# Mutating a minibinder against a DUF2470 domain-containing protein

The target is a DUF2470 domain-containing protein from Nocardioidaceae, and the sequence here may be just one domain of it. The site is a patch of strands and an adjoining loop, offering small to medium hydrophobic side chains, glutamines and exposed backbone.

Target sequence: MESTPRIARSILSCPRGGNVVIDGIPYSMEELEMQGFADDGGRPTFLCPPEQRMAYAGRRGSHVVLVLQGALGDREAVRLTGTLRWLRTDACTCCETEWEEVVMDVSHVMLVRPTGEAVPIPLDAFTDRDLDLNDGVIHRNQDHLNNHHGNELREAVATRSYIPVESILAAQITGLCADGFDFQWVDEHGAHSARTTFDRPARTPEDLVAGVRKALAAEIC

Starting binder, a helical design of 64 residues: SKEKKYRKIALEIIAKAIKVHGGIKDPEEFYEEALKFVREKFKDENLDDLDPDKVLEIFQELLN

Predicted complex (target, then binder):
């Protein structure tokens, strides 16, 4: 049974969708065409194109209400209230594309049940660093690994099983958690399942990534 | 041979299921999807002399 603050942080870490009300005017997250969205210890962070609505709102210190729907569980949502603050202009090292980094200084947090009941969450509980590793972060990392590091997984399976990497038709992480992960692959002999356990259970998102990197003997994001 | 062809099709279905769903935890949960894949496969290729039920039998054997 997860605590209410942990559920709320999980939704922030892996939202399925959401809405942003900026100075009383509602926008969908899709309308804003954000380049990125992240959770920094309970502080939503938006990456947006220059001269875009969110960038201007950040520079003005606009009032904002952020409502995010969860990708996991029972269709709960989190509602965050606060103000936007511009941090910096950044650039991609690969293509020199610029974006504005805007954060939300959160003053109020509610978990919204599927029934519509809103449950307030103390801000100090919501920003607790022990909540940085949560089911949303785990799900996002599993998806990232499967979508962008499939070759590294295939190589690791090939090495582990003493078979050519070319003989592996598919490989996937099927269950990532704090203490390891389950994975499956298909080769000429059929489908196979295995589990790898980390040396120590992960306590932070960085621990999780480090555990996976070590288990795959590979550089991953 | 027909048996090699059935096996190849079954492995393709399993590989696709793993890629699309992030793995197969319960073969029965994916039976309807496997049936859809078999029917689509039999429409797109000249497999008229093959039995789709045999593909599904091999599918289940390979998952065990």
């Amino acid at each position: 049974m997860e605590s209410t603050p942990r559920i709320a942080r999980s939704i922030l870490s892996c939202p399925r969708g959401g809405n942003v009300v900026i100075d009383g005017i509602p926008y969908s997250m899709e309308e804003l065409e954000m380049q990125g969205f992240a959770d920094d210890g309970g502080r939503p962070t938006f990456l947006c194109p220059p001269e875009q609505r969110m960038a201007y709102a950040g520079r003005r210190g606009s009032h904002v209400v952020l409502v995010l729907q969860g990708a996991l569980g029972d269709r709960e949502a989190v509602r965050l209230t606060g103000t936007l603050r511009w941090l910096r202009t950044d650039a991609c090292t690969c293509c020199e594309t610029e974006w504005e980094e805007v954060v939300m200084d959160v003053s109020h947090v509610m978990l919204v049940r599927p029934t519509g009941e809103a449950v307030p969450i103390p801000l100090d509980a919501f920003t607790d660093r022990d909540l940085d590793l949560n089911d949303g972060v785990i799900h996002r990392n599993q998806d990232h690994l499967n979508n962008h590091h499939g070759n590294e997984l295939r190589e690791a399976v090939a090495t582990r099983s003493y078979i050519p990497v070319e003989s592996i038709l598919a490989a996937q992480i099927t269950g990532l958690c704090a203490d390891g992960f389950d994975f499956q692959w298909v080769d000429e002999h059929g489908a196979h399942s295995a589990r790898t356990t980390f040396d120590r259970p992960a306590r932070t998102p960085e621990d999780l990534v480090a555990g996976v990197r070590k288990a795959l003997a590979a550089e991953i994001c | 041979s027909k048996e090699k062809k059935y096996r190849k099709i079954a492995l393709e279905i399993i590989a696709k299921a793993i890629k699309v769903h992030g793995g197969i935890k319960d073969p029965e949960e994916f039976y309807e999807e496997a049936l859809k894949f078999v029917r689509e496969k039999f429409k797109d290729e000249n497999l008229d002399d093959l039995d789709p039920d045999k593909v599904l039998e091999i599918f289940q054997e390979l998952l065990n």

Every structure and binding outcome here is computed, and none comes from an assay.

At the start, the binder's first helix does most of the packing. Leu11 and Ala15 rest on target Leu169, Ile14 on target Val186, Ile18 on target Gln172 and Val186, and Lys19 on target Ala170. Binder Arg7 and Lys25 hydrogen-bond to the target backbone at Glu188 and Thr174, respectively, and the backbone of binder Ile24 bonds to target Gln184. From the third helix, Leu62 lies against target Gly190 and makes a backbone hydrogen bond with Ala191.

All mutations are in the binder. Each mutant is made from, and compared with, the parent sequence, meaning the best design at that point.

## p.Ile18Arg

Predicted binding after p.Ile18Arg is reduced. Ile18, in the first helix, sits against target Gln172 and Val186, whereas the arginine mutant cannot be placed reliably. Partly burying a long, charged side chain is probably costly here, and Ile18 stays.

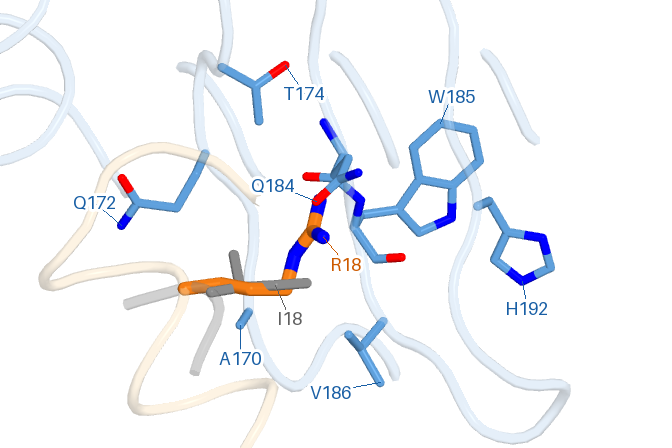
Binder p.Ile18Arg is laid onto the parent's pose near target Gln172, Gln184 and Val186, with the old side chain gray, the new one orange and target residues blue. Only one of the repeated predictions is pictured each time, with dashes for its possible hydrogen bonds; some don't hold up in repeat predictions, and the text doesn't count them.

## p.Ile14Leu

The modelled interaction of the p.Ile14Leu mutant gains strength over the parent sequence. This first-helix position keeps its contact with target Val186 and now reaches Gly190 too. Leucine branches farther from the backbone and generally suits helices better, and either property could help. Leu14 is carried forward.

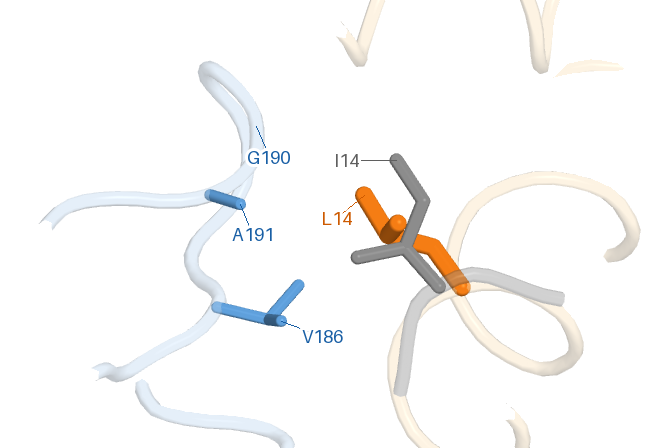
Binder p.Ile14Leu is shown beside target Val186, Gly190 and Ala191.

## p.Ile24Leu

With p.Ile24Leu in place, the binder is predicted to outbind the parent sequence by a wide margin. Residue 24, in the loop after the first helix, makes the same backbone hydrogen bond to target Gln184 either way.

The changes are along the helix. Binder Leu11 picks up target Gly190, Leu14 trades target Gly190 for Ala191, and Ala15 gains target Val186. Meanwhile Ile18 leaves that valine, and Arg7 loses its bond to target Glu188. The differently shaped loop side chain may let the helix settle better, though the contacts don't explain so large a gain. Leu24 is kept.

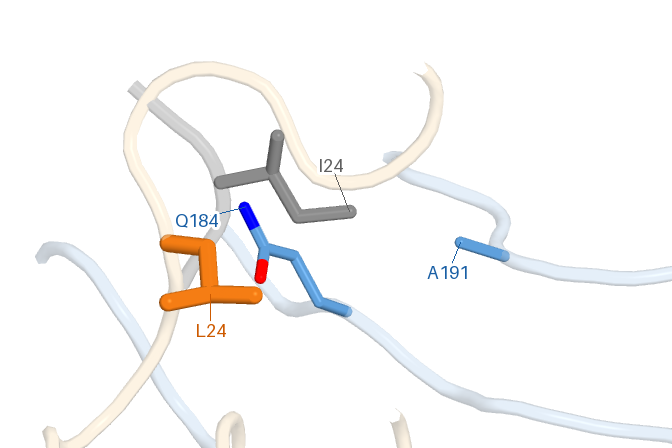
Binder p.Ile24Leu is shown with target Gln184 and Ala191.

## p.Leu11Gln/p.Ala15Tyr/p.Pro27Phe

Following p.Leu11Gln/p.Ala15Tyr/p.Pro27Phe, the design is expected to bind far less tightly. In the parent sequence, Leu11 lies on target Glu188 and Gly190, Ala15 on target Leu169 and Val186, and second-helix Pro27 on target Gln184 and Ala191. The mutant has no dependable pose. Added polarity at 11 or crowding by either ring could be responsible, and all three mutations are dropped.

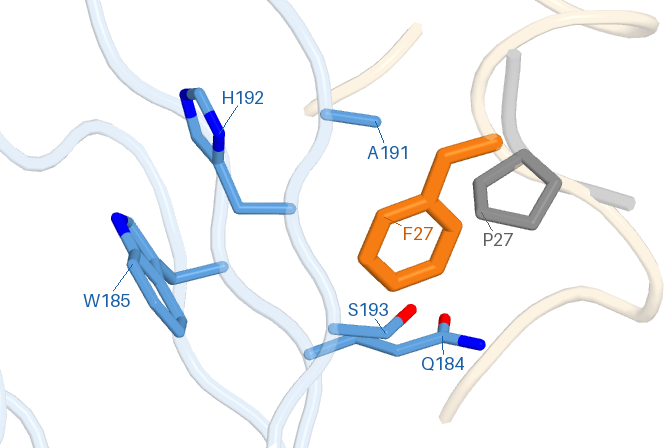
Binder p.Pro27Phe is laid onto the parent's pose near target Gln184, Trp185 and Ala191.

## p.Ile18Gln

What p.Ile18Gln does, basically, is sharply reduce predicted binding. Ile18 packs against target Gln172, and with glutamine the binder's placement becomes uncertain. An amide might look like a natural partner for a glutamine, but this spot seems to favor nonpolar packing. Ile18 remains.

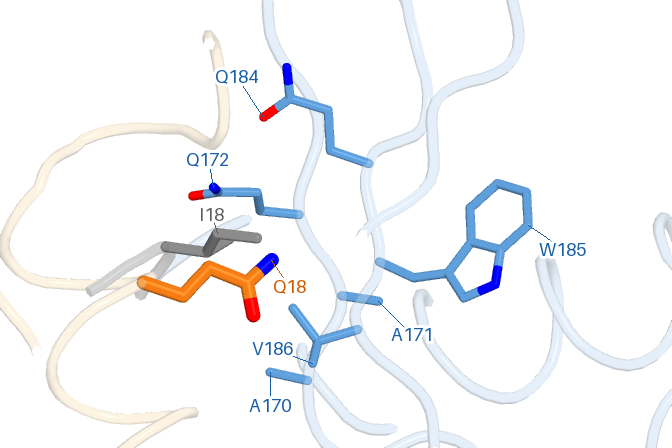
Binder p.Ile18Gln is shown near target Gln172, Gln184 and Val186.

## p.Arg39Lys

Computed binding after p.Arg39Lys is essentially unchanged. Neither side chain at this second-helix position holds a lasting contact with the target, and both are positive, which probably explains the tie. The parent sequence stands.

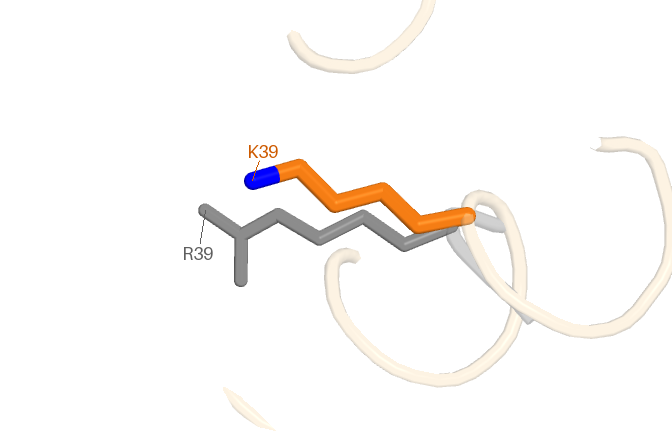
Binder p.Arg39Lys is shown with no target residue close enough to draw.

## p.Leu11Arg/p.Leu14Ile/p.Ala15Val

The predicted interaction of the p.Leu11Arg/p.Leu14Ile/p.Ala15Val mutant loses a great deal of strength. The original residues form a helical face covering target Leu169, Val186, Glu188, Gly190 and Ala191, and no convincing pose emerges once they change. Ile14 undoes an earlier gain, arginine puts charge on that face, and valine adds bulk beside the backbone. Their shares of the loss can't be separated, and none is kept.

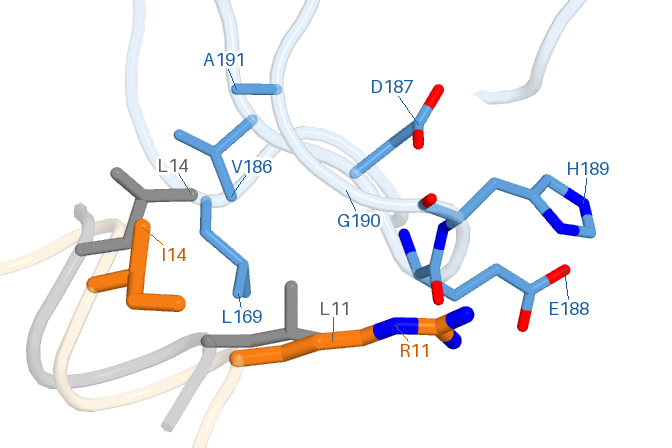
Binder p.Leu11Arg/p.Leu14Ile is laid onto the parent's pose near target Val186, Glu188, Gly190 and Ala191.

## p.Leu11Glu/p.Ala15Val/p.Pro27Tyr

With p.Leu11Glu/p.Ala15Val/p.Pro27Tyr in place, the modelled binder falls far short of the parent sequence. Glu11 still touches target Glu188 and hydrogen-bonds to the Gly190 backbone, while Val15 keeps target Leu169 but loses Val186. Tyr27 spreads over target Ala170 to Gln172 and Gln184 to Val186, its backbone bonding to Gln184.

The whole binder shifts. Its Leu24 backbone bond moves from target Gln184 to Gln172, its Asp26 bonds to target Gln184, and its Glu28 meets target Ala191. Binder Leu14 and Ile18 lose target Ala191 and Gln172, respectively. The new contacts apparently don't repay the disturbed arrangement, so the mutant is set aside.

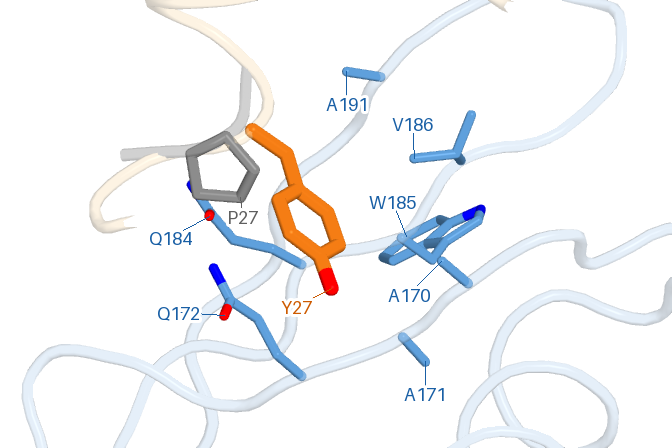
Binder p.Pro27Tyr is shown near target Gln172, Gln184 and Val186, with the old binder laid onto the new pose.

## p.Lys19Ile/p.Val20Glu/p.Arg39Lys

Following p.Lys19Ile/p.Val20Glu/p.Arg39Lys, the design is predicted to bind more tightly. Lys19, late in the first helix, only grazes target Gln172, whereas Ile19 packs against both Ala170 and Gln172. Positions 20 and 39 have no persistent target contact before or after. Nonpolar packing at 19 is the likeliest explanation, although this mutant doesn't isolate it. All three mutations go forward.

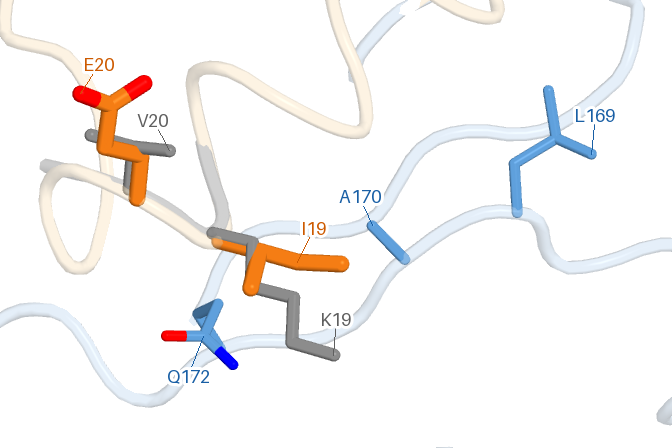
Binder p.Lys19Ile/p.Val20Glu is shown with target Leu169, Ala170 and Gln172.

## p.Leu14Met

What p.Leu14Met does is lower the computed binding. Methionine keeps leucine's contacts with target Val186 and Ala191 and adds Gly190, while binder Leu11 and Ile18 also reach target Val186. The wider contact doesn't explain the loss, though ordering a more flexible side chain may carry a cost. Leu14 stays.

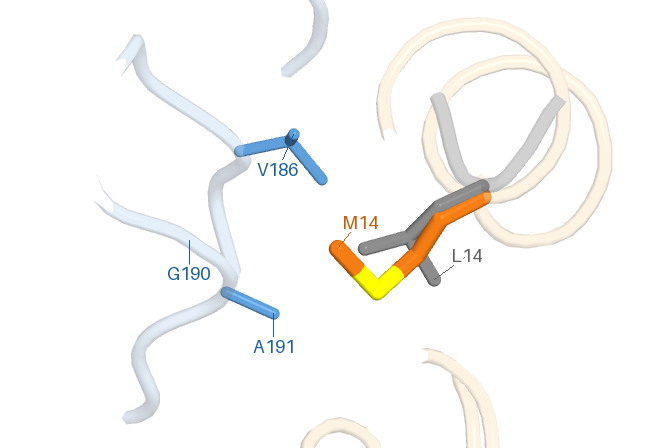
Binder p.Leu14Met is shown beside target Val186, Gly190 and Ala191.

## p.Ile18Leu

Expected binding after p.Ile18Leu is about the same. Leucine keeps target Gln172 and adds Ala170, Gln184 and Trp185, but neighboring binder Ile19 loses target Gln172. This looks like a redistribution of packing between similar hydrophobic residues, and the parent sequence keeps Ile18.

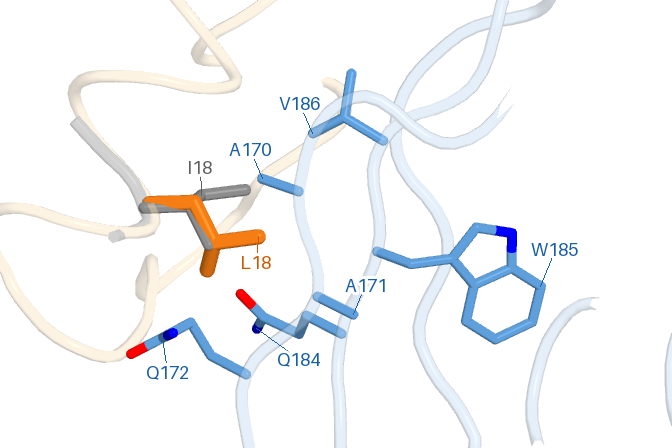
Binder p.Ile18Leu is shown near target Ala170, Gln172, Gln184 and Trp185.

## p.Leu24Ile

The modelled interaction of the p.Leu24Ile mutant loses strength against the parent sequence. The backbone bond to target Gln184 survives, but binder Ile19 comes off target Gln172. Here too, the loop side chain seems to influence how the helix sits. Leu24 is retained.

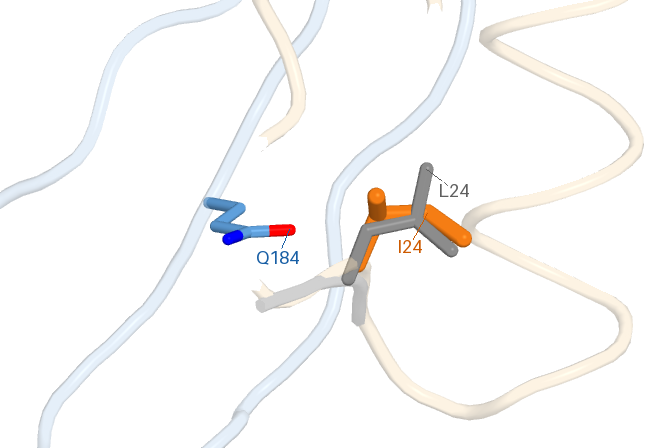
Binder p.Leu24Ile is shown next to target Gln184.

## p.Asp44Asn

With p.Asp44Asn in place, the binder is predicted to roughly match the parent sequence. This loop position has no stable target contact with either side chain, so removing its charge presumably matters little to the interface. Asp44 stays.

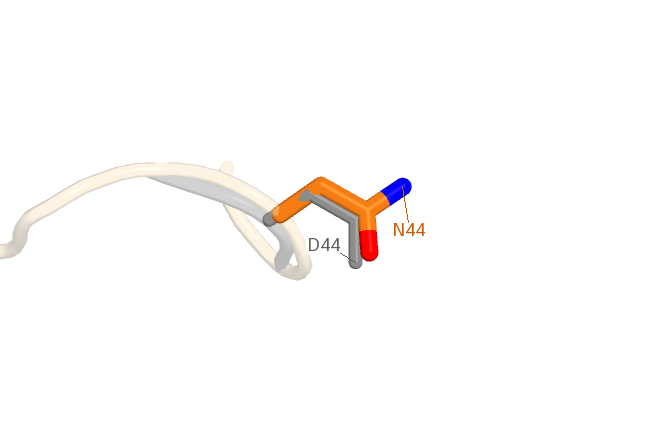
Binder p.Asp44Asn is shown with no target residue within drawing range.

## p.Ile19Lys

Following p.Ile19Lys, the design is expected to bind much less tightly. Lysine keeps target Ala170 but loses Gln172. Binder Pro27 also loses target Ala191, although Leu14 gains target Gly190 and Ile18 gains target Val186. Because binder Glu20 and Lys39 are still present, this reversal isolates the value of Ile19, which probably covers the strand better than a flexible, charged chain can. Ile19 is kept.

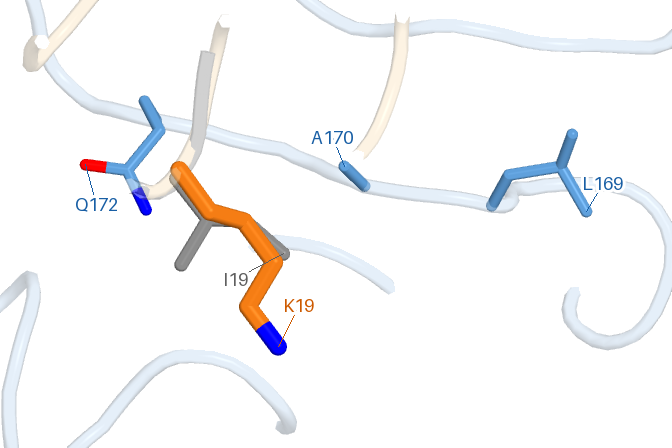
Binder p.Ile19Lys is shown with target Leu169, Ala170 and Gln172.

## p.Ile18Asn

Basically, p.Ile18Asn cuts predicted binding severely. Isoleucine rests on target Gln172, while the asparagine mutant finds no well-defined position. Since arginine and glutamine also lose and leucine ties, hydrophobic character seems to matter more here than exact shape. The mutation is dropped.

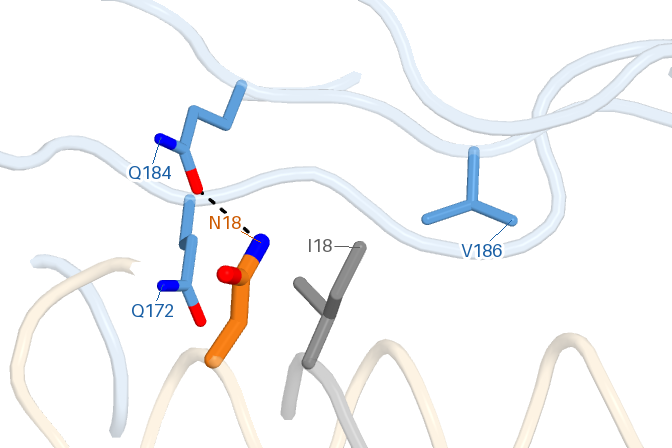
Binder p.Ile18Asn is shown near target Gln172, Gln184 and Val186.

## p.Glu12Leu/p.Gly23His/p.Leu24Asn

Predicted binding after p.Glu12Leu/p.Gly23His/p.Leu24Asn is greatly reduced. In the parent sequence, first-helix Glu12 brushes target Leu169, loop Gly23 skims target Gln172, Thr174 and Gln184, and the Leu24 backbone bonds to target Gln184. The mutant's pose is too uncertain to read. Replacing glycine may crowd or strain the loop, and asparagine removes its hydrophobic leucine, but no single cause is isolated. The parent sequence stands.

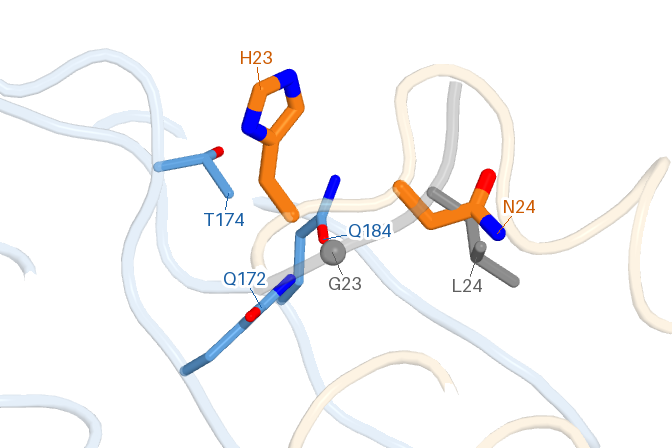
Binder p.Gly23His/p.Leu24Asn is shown with target Gln172, Thr174 and Gln184.

## p.Glu12Met/p.Ile18His/p.Ile19Gln

The computed interaction of the p.Glu12Met/p.Ile18His/p.Ile19Gln mutant is far weaker than the parent's. Glu12 only lightly meets target Leu169, but the two isoleucines together cover target Ala170 and Gln172. The mutant can't be positioned with confidence. Making both isoleucines polar is a plausible cause, given the single mutants, while the effect of Met12 is unknown. None is carried forward.

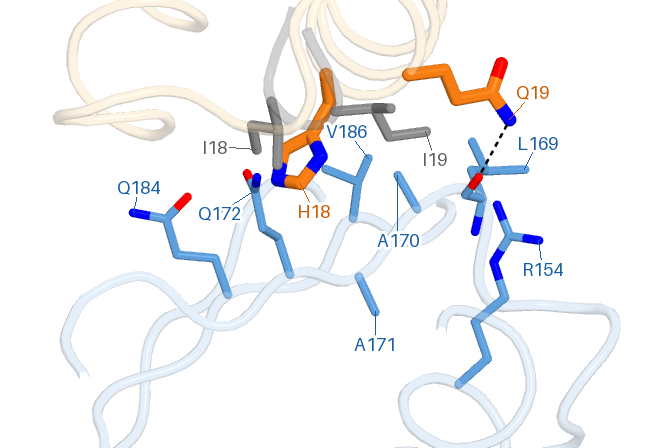
Binder p.Ile18His/p.Ile19Gln is shown near target Leu169, Ala170, Gln172 and Val186.

## The resulting design and what the target wants

The best design overall is p.Ile14Leu/p.Lys19Ile/p.Val20Glu/p.Ile24Leu/p.Arg39Lys. It is predicted to bind far better than the starting binder, with moderate confidence in the modelled interface.

Final sequence: SKEKKYRKIALEILAKAIIEHGGLKDPEEFYEEALKFVKEKFKDENLDDLDPDKVLEIFQELLN

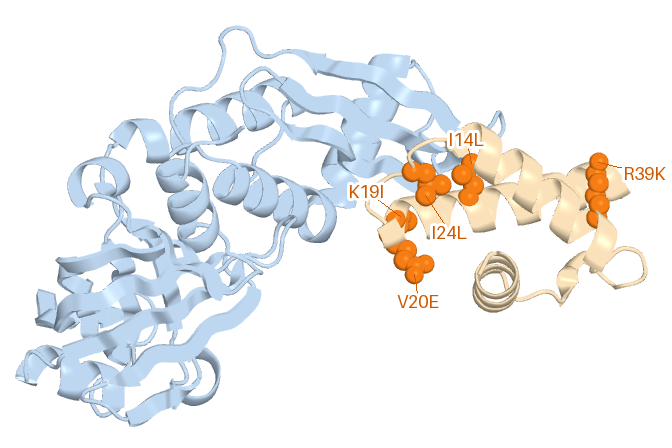
The whole final complex is shown with the target pale blue, the binder pale orange and side chains that differ from the start as orange spheres.

The predictions favor an aliphatic face on the binder's first helix. Leu11 lies on target Glu188 and Gly190, Leu14 on target Val186 and Ala191, and Ala15 on target Leu169 and Val186. Ile18 and Ile19 share target Gln172, with Ile19 also covering target Ala170. Around that face, binder Arg7 bonds to the backbone of target Glu188 in the final model, the Leu24 backbone bonds to target Gln184, and Pro27 rests on target Ala191.

For side chains, the predictions prefer leucine to isoleucine or methionine at 14, accept isoleucine or leucine at 18, and favor isoleucine over lysine at 19. Leucine beats isoleucine at 24, even though the contact there is through the backbone. Conservative swaps at 39 and 44 make little difference.

They argue against polar or charged residues at 18 and 19. Leu11, Ala15, Gly23 and Pro27 also look safest left alone, though they are only changed in combinations. Extra contacts alone are a poor guide, since the mutants carrying Met14, Leu18 or Tyr27 all touch more of the target at those positions without improving predicted binding.